# A helical minibinder against a Eubacterium DUF4351 protein

A tyrosine on a helix near the N-terminus is the landmark of this site on the DUF4351 domain-containing protein from Eubacterium. It offers a ring to lie against and a hydroxyl for hydrogen bonding, in mostly nonpolar surroundings. All structures and binding effects here came from modelling, and none has been tested by experiment.

Target sequence: MNKCKILQEYATMVEKIREFQQKGLDLDLSIEEAIEYCLTHEVLKEFLLEHKSEVTDMLRMEYDEAKTLESYLEKGQEIGREEGEIIGEKRGKVIGEMKTKVSLICRNLSVGIAAEQIAEFMGEDISFVRKVCDEIGDNPEKCDVDEVVEKLIKG

Starting binder, 65 residues in three helices: NIPERFVEAASKAKSEEEMDELFEKYVDEYEEMAEEEGGDDDDLEEIIYFFLMVLLKLRVKFLIN

Backbone model:
Amino acid sequence: MNKCKILQEYATMVEKIREFQQKGLDLDLSIEEAIEYCLTHEVLKEFLLEHKSEVTDMLRMEYDEAKTLESYLEKGQEIGREEGEIIGEKRGKVIGEMKTKVSLICRNLSVGIAAEQIAEFMGEDISFVRKVCDEIGDNPEKCDVDEVVEKLIKG
Amino acid sequence: NIPERFVEAASKAKSEEEMDELFEKYVDEYEEMAEEEGGDDDDLEEIIYFFLMVLLKLRVKFLIN
């Protein structure tokens, strides 16, 4: 995503609106003409194609700054909440998979199986299995799986 | 919550230059967060479009003057 280009194109659209106003068009017509210019010249084209009616409505109708700001604060909270749920689900899946792997490694170490055989059984990279074994330490029977996973993620 | 913080900061901006700086700052912050936590390009595009909507709405008061 090229934020510098998007910001330049945003500025172009705003300047076009002002240009049409200076030519005598009212705000509504100035916005319509500027949007058509932008679509024709590929200025914010994807954004405008996706959000044209929302942009037009927002620019034309709402002069109540406080109510508008409150609406966008709520939308910003919703977006952040949704992203947090997605990120948390992805992290939970990674953590859960690692807990399963650490638990299996611990169990195999407890019965005396060497790291090389553990890696073969699990289809895991030997360097990863050895790293886990190092974090588990000398007493796999008392392995704290949660603690080992935490160190591996941070390490 | 990066989107909420951007809306609050942009609402207090006193100039177009300040709004542009805030846009770049908050996009960068969101992009860094997304990289660390595995977000994809579609999520970044959606947040950028949300930020653009906020900038446009706040610009209405300058356009009517």

That tyrosine, Y10, met the binder's third helix, as did the target's M13, F47 and M58. The second helix lay along the target's K3 and L7, and the first against its L69 to G80 stretch. Each mutant was built on the incumbent, the best design so far. Below, mutated residues are always the binder's, and their contact partners are the target's.

## The rim at R18 and the neighbouring hydrophobic patch

The first mutant combined E16→R, L58→F and L63→K. E16 had formed a salt bridge with R18, L63 had rested on I17 and R18, and L58 had no stable partner. Carrying these mutations, the binder was predicted to bind about as well as the incumbent, which stayed. R16 only grazed A11, K63 made no lasting contact, and F58 reached L69. Either the lost rim contacts mattered little or the new ring compensated.

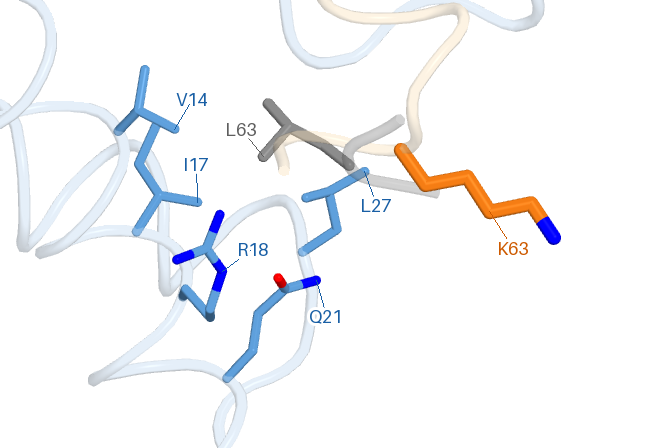
L63→K near the target's I17, R18 and Q21, with the old side chain gray, the new one orange and target residues blue. Here and below, any dashes link polar atoms that lie close in one sampled model; the description keeps to bonds found in a majority of the models.

E16→R returned with D43→Q, L44→A and L56→A. Besides the E16 salt bridge, this involved D43, near the like-charged E83, the unengaged L44, and L56, nestled among Y10, M13, F47, V55 and M58. The set was expected to lower affinity sharply, and no reliable complex emerged. Since R16 had been tolerated before, I suspected the cavity left by alanine at 56.

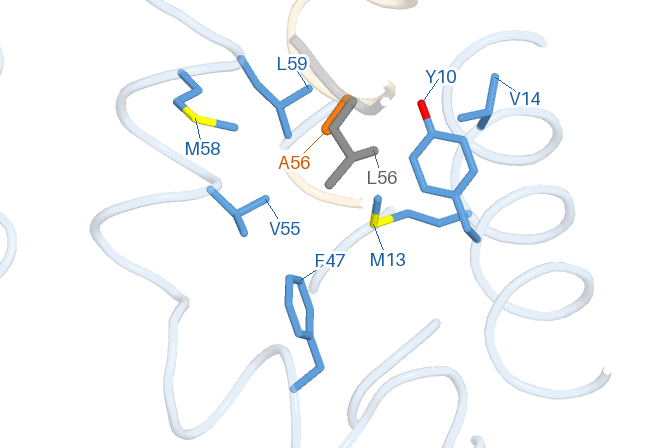
L56→A among the target's Y10, M13, F47, V55 and M58.

## Along the target's first helix and its far flank

Next came P3→R, E24→L and L55→M. P3 had touched G76, I79 and G80, E24 had lain on L7, and L55 had leaned on Y10 with a backbone hydrogen bond to it. Were the binder to take on all three, the predicted result would be improved binding, so this became the incumbent. R3 gained a salt bridge to E83, L24 covered both K3 and L7, and M55 kept the Y10 interactions. Leucine plausibly suited that greasy surface better than glutamate, though the credit could not be divided.

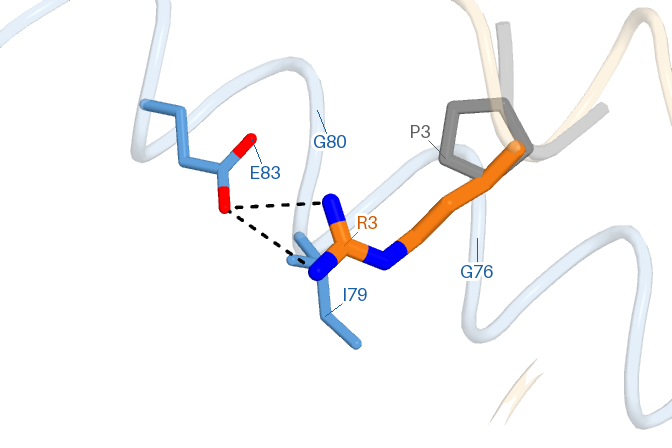
P3→R beside the target's G76, I79, G80 and E83.

L24→H and M55→I then altered the residues lying on K3 and L7 and on Y10, respectively. Of the two designs, the better predicted binder was the incumbent, by far. The mutant had no dependable pose. Histidine is more polar than leucine, and β-branched isoleucine fits helices less comfortably than methionine; either could have contributed.

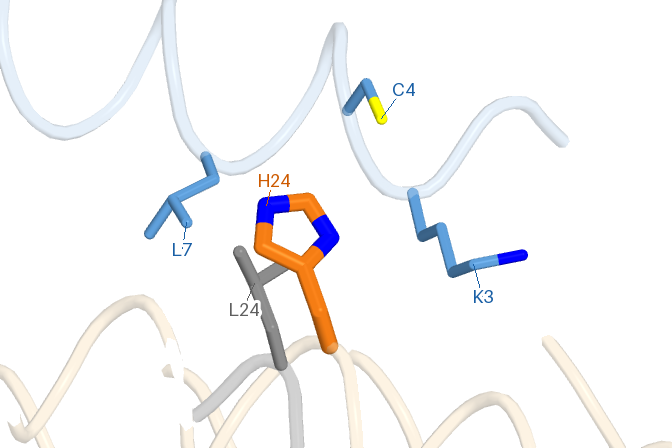
L24→H next to the target's K3, C4 and L7.

## The face of the binder's third helix

F50→Y, K57→I and I64→V were tried together. F50 had touched Y72 and G76, K57 had run along M58, T68 and Y72 with a hydrogen bond to the T68 backbone, and I64 had met M61. So mutated, the binder matched the incumbent in predicted binding and did not replace it. Y50 hydrogen-bonded to the Y72 backbone, I57 traded its hydrogen bond for contact with L69, and V64 only brushed L27 and E62. Gains and losses apparently cancelled.

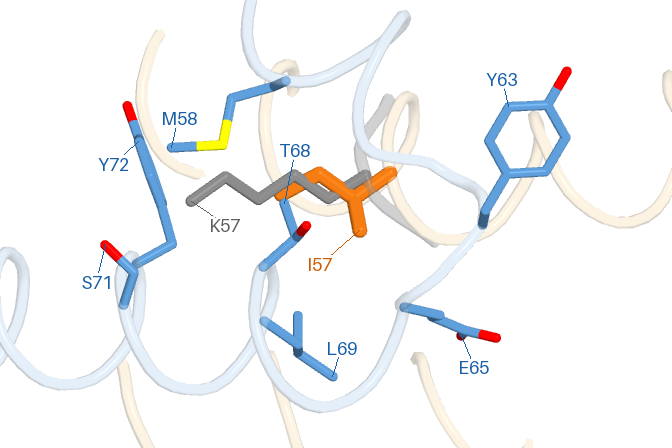
K57→I near the target's M58, T68, L69 and Y72.

E46→K and R59→Q changed one residue without a steady partner and one that lay on Y10 and hydrogen-bonded to it. The pair was expected to raise affinity, and both were carried forward. Q59 kept the hydrogen bond and settled against V14, while K46 remained unengaged. Glutamine may have helped by removing a positive charge near the target's R18, and lysine by easing long-range repulsion from its glutamates.

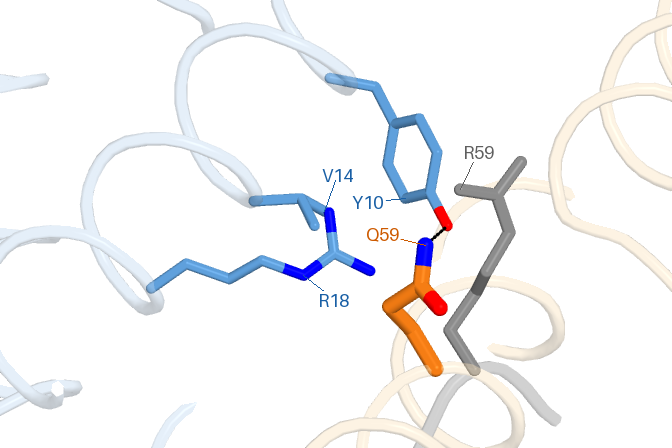
R59→Q with the target's Y10, V14 and R18.

M53→L and V54→Q followed. M53 had spanned F47, E54, V55, M58 and Y72, and V54 had touched Y72. Were the binder to adopt both, the modelled result would be essentially no change, so the incumbent stood. L53 retained just F47 and M58, and Q54 had no stable partner, suggesting that the Y72 contacts were dispensable.

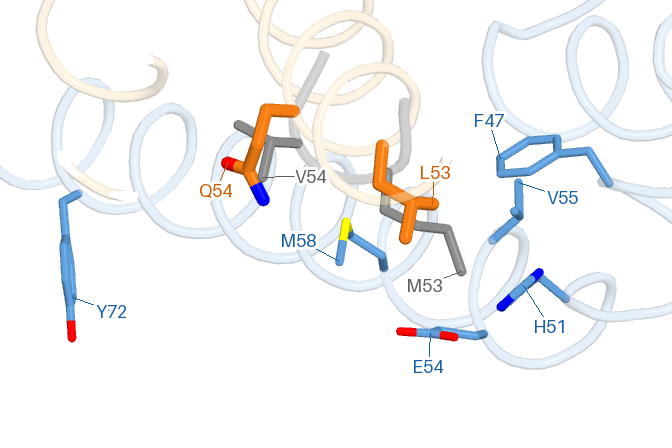
M53→L and V54→Q near the target's F47, M58 and Y72.

## The K3 and L7 surface and the pocket beside Y10

Another mutant carried F23→V, K57→E and L63→Y. F23 had covered K3 and L7, K57 had lain on M58 and hydrogen-bonded to its backbone, and L63 had touched I17 and R18. Between incumbent and mutant, the prediction heavily favored the incumbent. No credible pose was found. Positions 57 and 63 had tolerated other replacements, which pointed toward the lost ring at 23, although charge reversal or a bulky tyrosine could also have hurt.

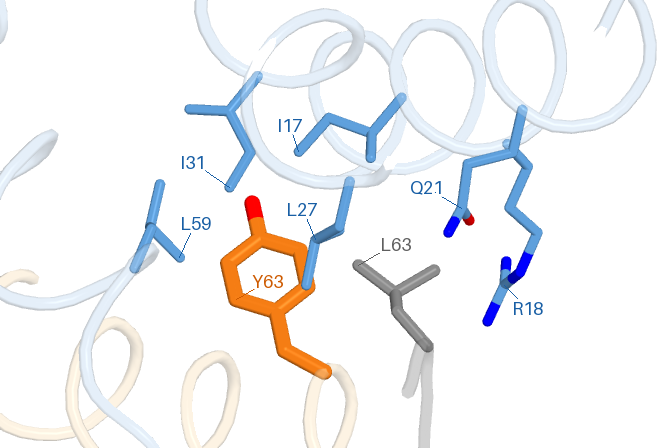
L63→Y near the target's I17, R18 and Q21, with the mutant laid onto the earlier design's pose.

F23→I and L24→A changed two neighbours that both rested on K3 and L7. With these, the binder was computed to bind far worse than the incumbent, and could not be placed with confidence. Both replacements were nonpolar but smaller, so this surface probably needed reach as well as hydrophobicity.

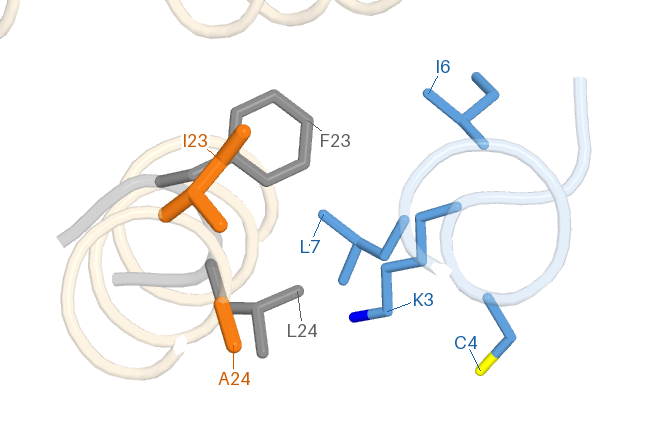
F23→I and L24→A facing the target's K3, C4, I6 and L7.

L24→N, Y49→M and L56→K touched three regions: L24 had been on K3 and L7, Y49 on M1, F47 and H51, and L56 on Y10, M13 and F47. The combination was expected to cut affinity severely and gave no trustworthy complex. Burying lysine in a nonpolar pocket is costly and seemed the likeliest cause, with asparagine at 24 another suspect.

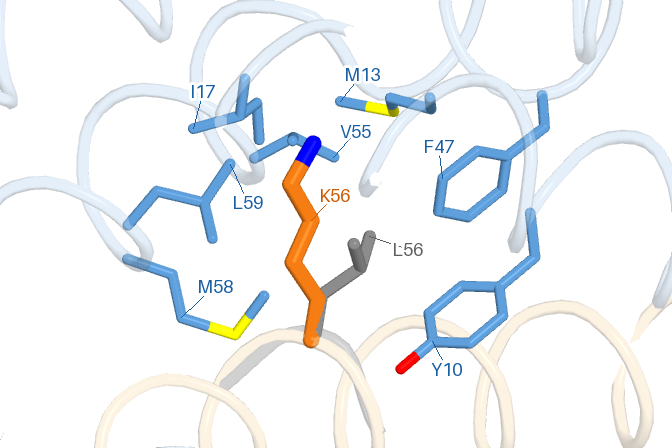
L56→K amid the target's Y10, M13 and F47, with the mutant superposed on the earlier design's pose.

F23→M, L56→S and I64→M replaced the ring on K3 and L7, the pocket leucine, and an isoleucine touching L27. Were the binder to take these on, the predicted result would be a large loss of binding. Again the pose was uncertain. Small, polar serine presumably left the pocket unfilled, though the methionines could not be cleared.

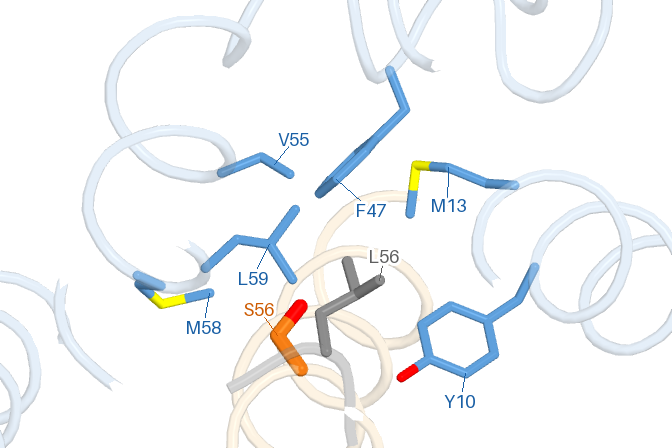
L56→S among the target's Y10, M13, F47 and M58.

D20→I and L56→N altered an aspartate on L7 and the same leucine against Y10, M13 and F47. Of the two designs, the incumbent was much the better predicted binder. I20 still touched L7, but N56 only skimmed Y10, M13, V55 and M58, and the binder's Q59 lost its hydrogen bond to Y10. Asparagine is close to leucine in shape, so its polarity was the probable trouble.

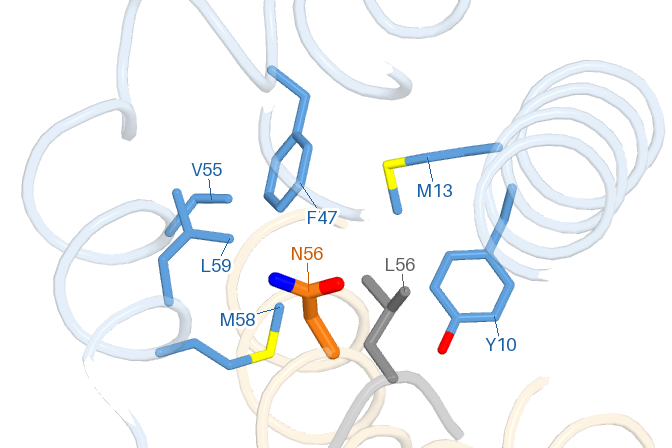
L56→N with the target's Y10, M13, V55 and M58.

L24→G and M55→G removed the side chains lying on K3 and L7 and on Y10. Carrying both glycines, the binder was predicted to bind far more weakly than the incumbent. G24 hardly reached L7, G55 hardly reached Y10, and the backbone hydrogen bond disappeared. Neighbouring contacts with K3, I6 and L7 went too, perhaps because glycine also loosens helices.

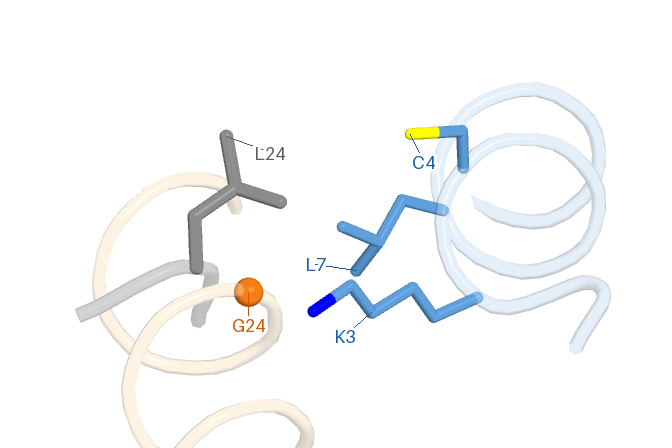
L24→G opposite the target's K3, C4 and L7.

E16→F, E31→Q, L52→W and L56→I came as a set. E16 and E31 had made salt bridges with R18 and K3, L52 had sat against I6, Y10 and F47, and L56 in the adjoining pocket. These mutations were expected to lower affinity greatly, and no convincing pose resulted. Tryptophan may have been too large or isoleucine the wrong shape, but the removal of both bridging glutamates confounded the reading.

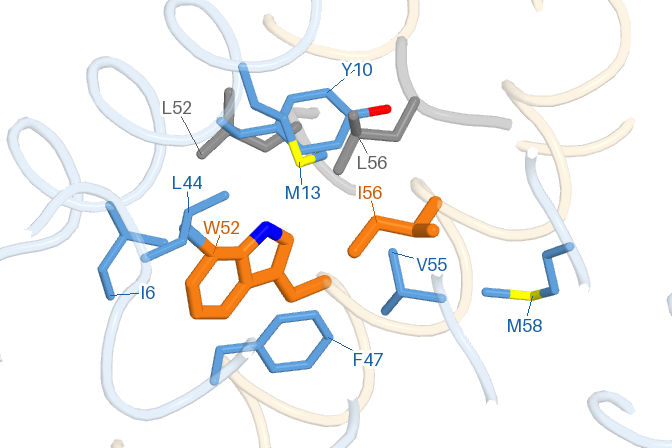
L56→I and L52→W near the target's I6, Y10, M13 and F47.

## Both sides of the Y10 ring

S11→K, D20→Y, L56→F and L58→Y were introduced together. S11 had no stable contact, D20 had touched L7, L56 had met Y10, M13 and F47, and L58 had just grazed Y63. Were the binder to acquire all four, the predicted result would be better binding, and this mutant became the incumbent. Y20 spread over L7, Y10 and A11, while F56 kept the leucine's partners and added V55 and L59. K11 and Y58 had no steady contacts, so I attributed the gain, tentatively, to the two rings covering more nonpolar surface.

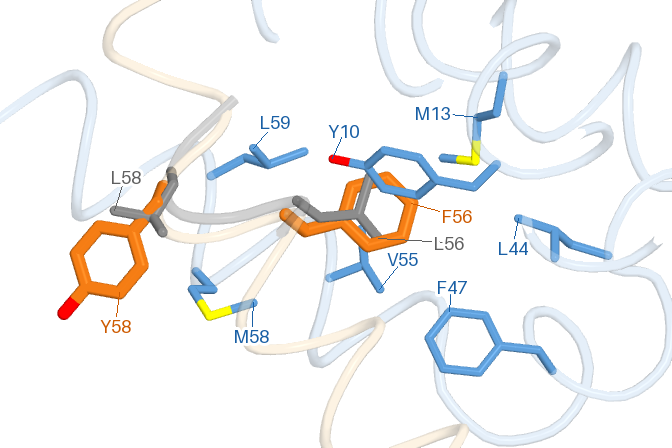
L56→F and L58→Y, with the target's Y10, M13, F47, V55 and L59.

Y20→L, F23→L, Y49→N and F62→M replaced four aromatics. Y20 had covered L7, Y10 and A11; F23, K3 and L7; and Y49, M1, F47 and H51. F62 had only brushed R18. Of incumbent and mutant, the incumbent was the far stronger predicted binder. L20 lost A11, L23 lost K3, N49 kept only F47, and M62 had no lasting partner. The binder's F56 also came off F47, so the smaller side chains seemed to have unsettled the core.

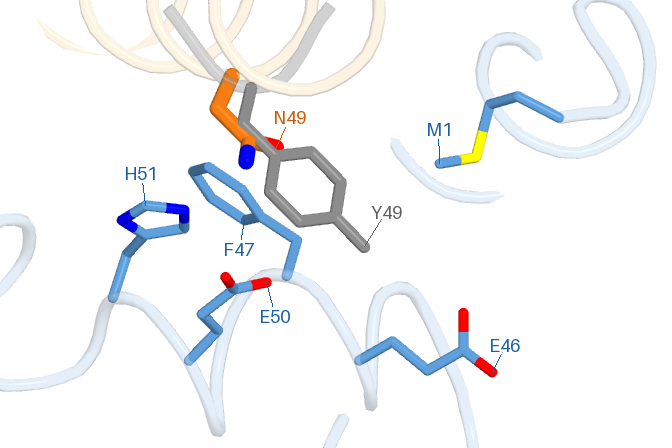
Y49→N beside the target's M1, F47 and H51.

Y20→L recurred with I48→R, L52→A and I64→V. Y20 had been on L7, Y10 and A11, I48 on M1 and I6, L52 on I6, Y10 and F47, and I64 on Y63. Bearing these, the binder was modelled to bind much worse than the incumbent, with no reliable pose. Valine at 64 had been tolerated earlier, so the likelier causes were lost bulk at 20 and 52 and a charge beside I6.

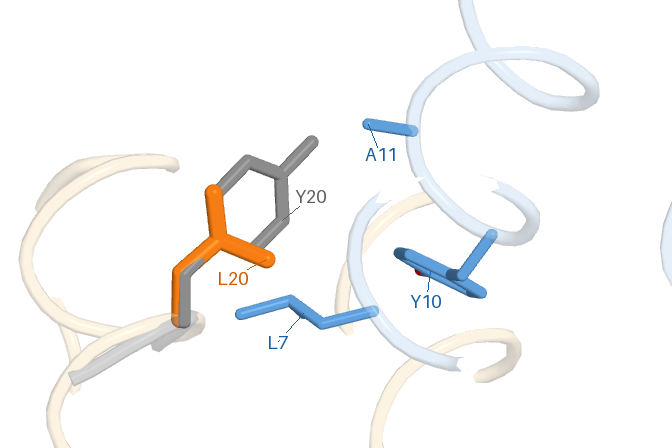
Y20→L near the target's L7, Y10 and A11, with the mutant overlaid on the earlier design's pose.

Y20→E and L24→E put carboxylates in place of the tyrosine on L7, Y10 and A11 and the leucine on K3, C4 and L7. The pair was expected to lower affinity, plainly though not drastically. Each glutamate touched only L7. The starting design had also been acidic at both positions, so such residues seemed able to sit here while covering the surface poorly.

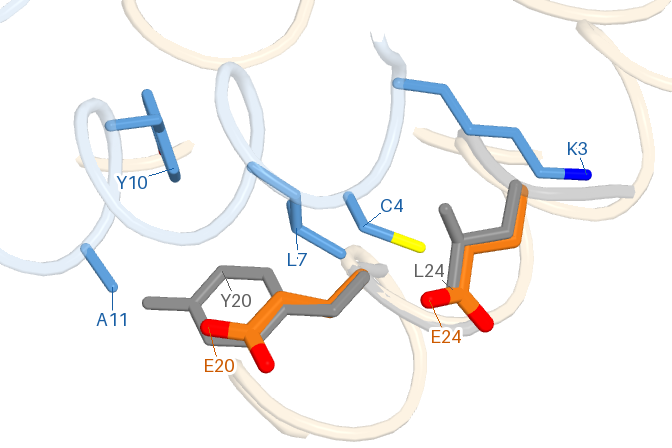
L24→E and Y20→E along the target's K3, C4, L7, Y10 and A11.

L24→E, K46→E, M55→L and F56→L restored four starting residues. L24 had touched K3, C4 and L7, K46 had no steady partner, M55 had engaged Y10, and F56 had lain among Y10, M13, F47, V55 and L59. Were the binder to revert in this way, the predicted result would be a loss of binding, so the incumbent held. E24 lost C4, E46 stayed unengaged, L55 kept the Y10 interactions, and L56 kept every pocket partner and added M58. The contacts did little to explain the decline.

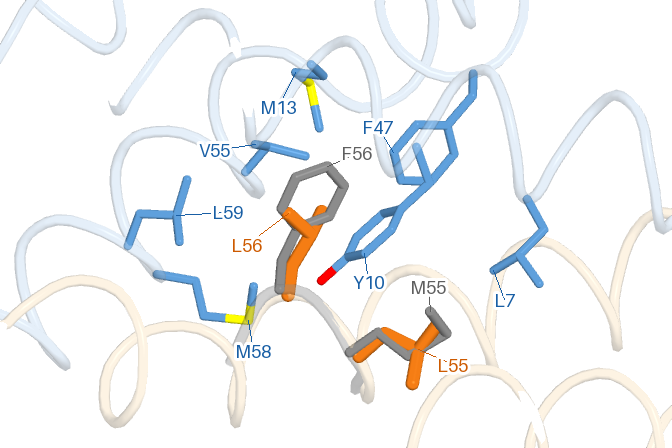
F56→L and M55→L with the target's Y10, M13, F47 and M58.

## What the target wants

The best design carried P3→R, S11→K, D20→Y, E24→L, E46→K, L55→M, L56→F, L58→Y and R59→Q. It was predicted to bind far better than the start, through a confidently modelled interface.

Final sequence: NIRERFVEAAKKAKSEEEMYELFLKYVDEYEEMAEEEGGDDDDLEKIIYFFLMVMFKYQVKFLIN

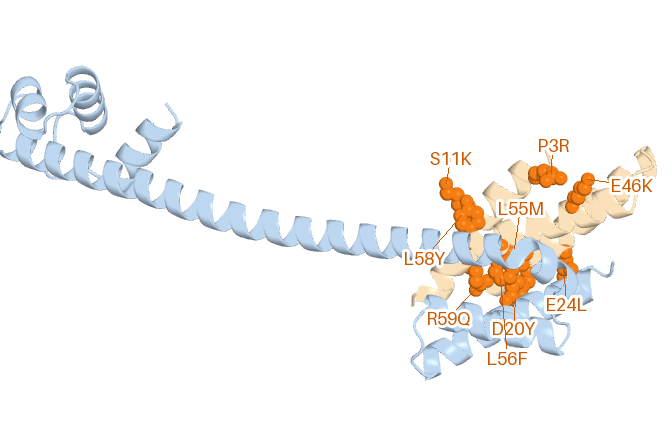
The final complex, with the target pale blue, the binder pale orange and side chains differing from the start as orange spheres.

The predictions favored a hydrophobic grip around the target's Y10, supplied by the binder's second and third helices. Its first helix, R3 included, no longer contributed steady contacts. Binder position 56 did best with phenylalanine, and also accepted leucine, against the target's Y10, M13 and F47. Around it, the favored binder residues were L52 and M55 on Y10, I48 and Y49 toward M1, and a neutral Q59 hydrogen-bonding to Y10. The target's K3 to A11 surface preferred large, largely nonpolar partners: the binder's Y20, F23 and L24. Binder positions 53, 54, 57, 63 and 64 looked more forgiving.

The models argued against small, polar, charged or β-branched residues at binder position 56, against giving up the ring at 23, against shrinking 24 or making it polar, and against acids at 20. Because mutations always came in groups, these preferences remain inferences, firmest at 24 and 56, where the pattern recurred most often.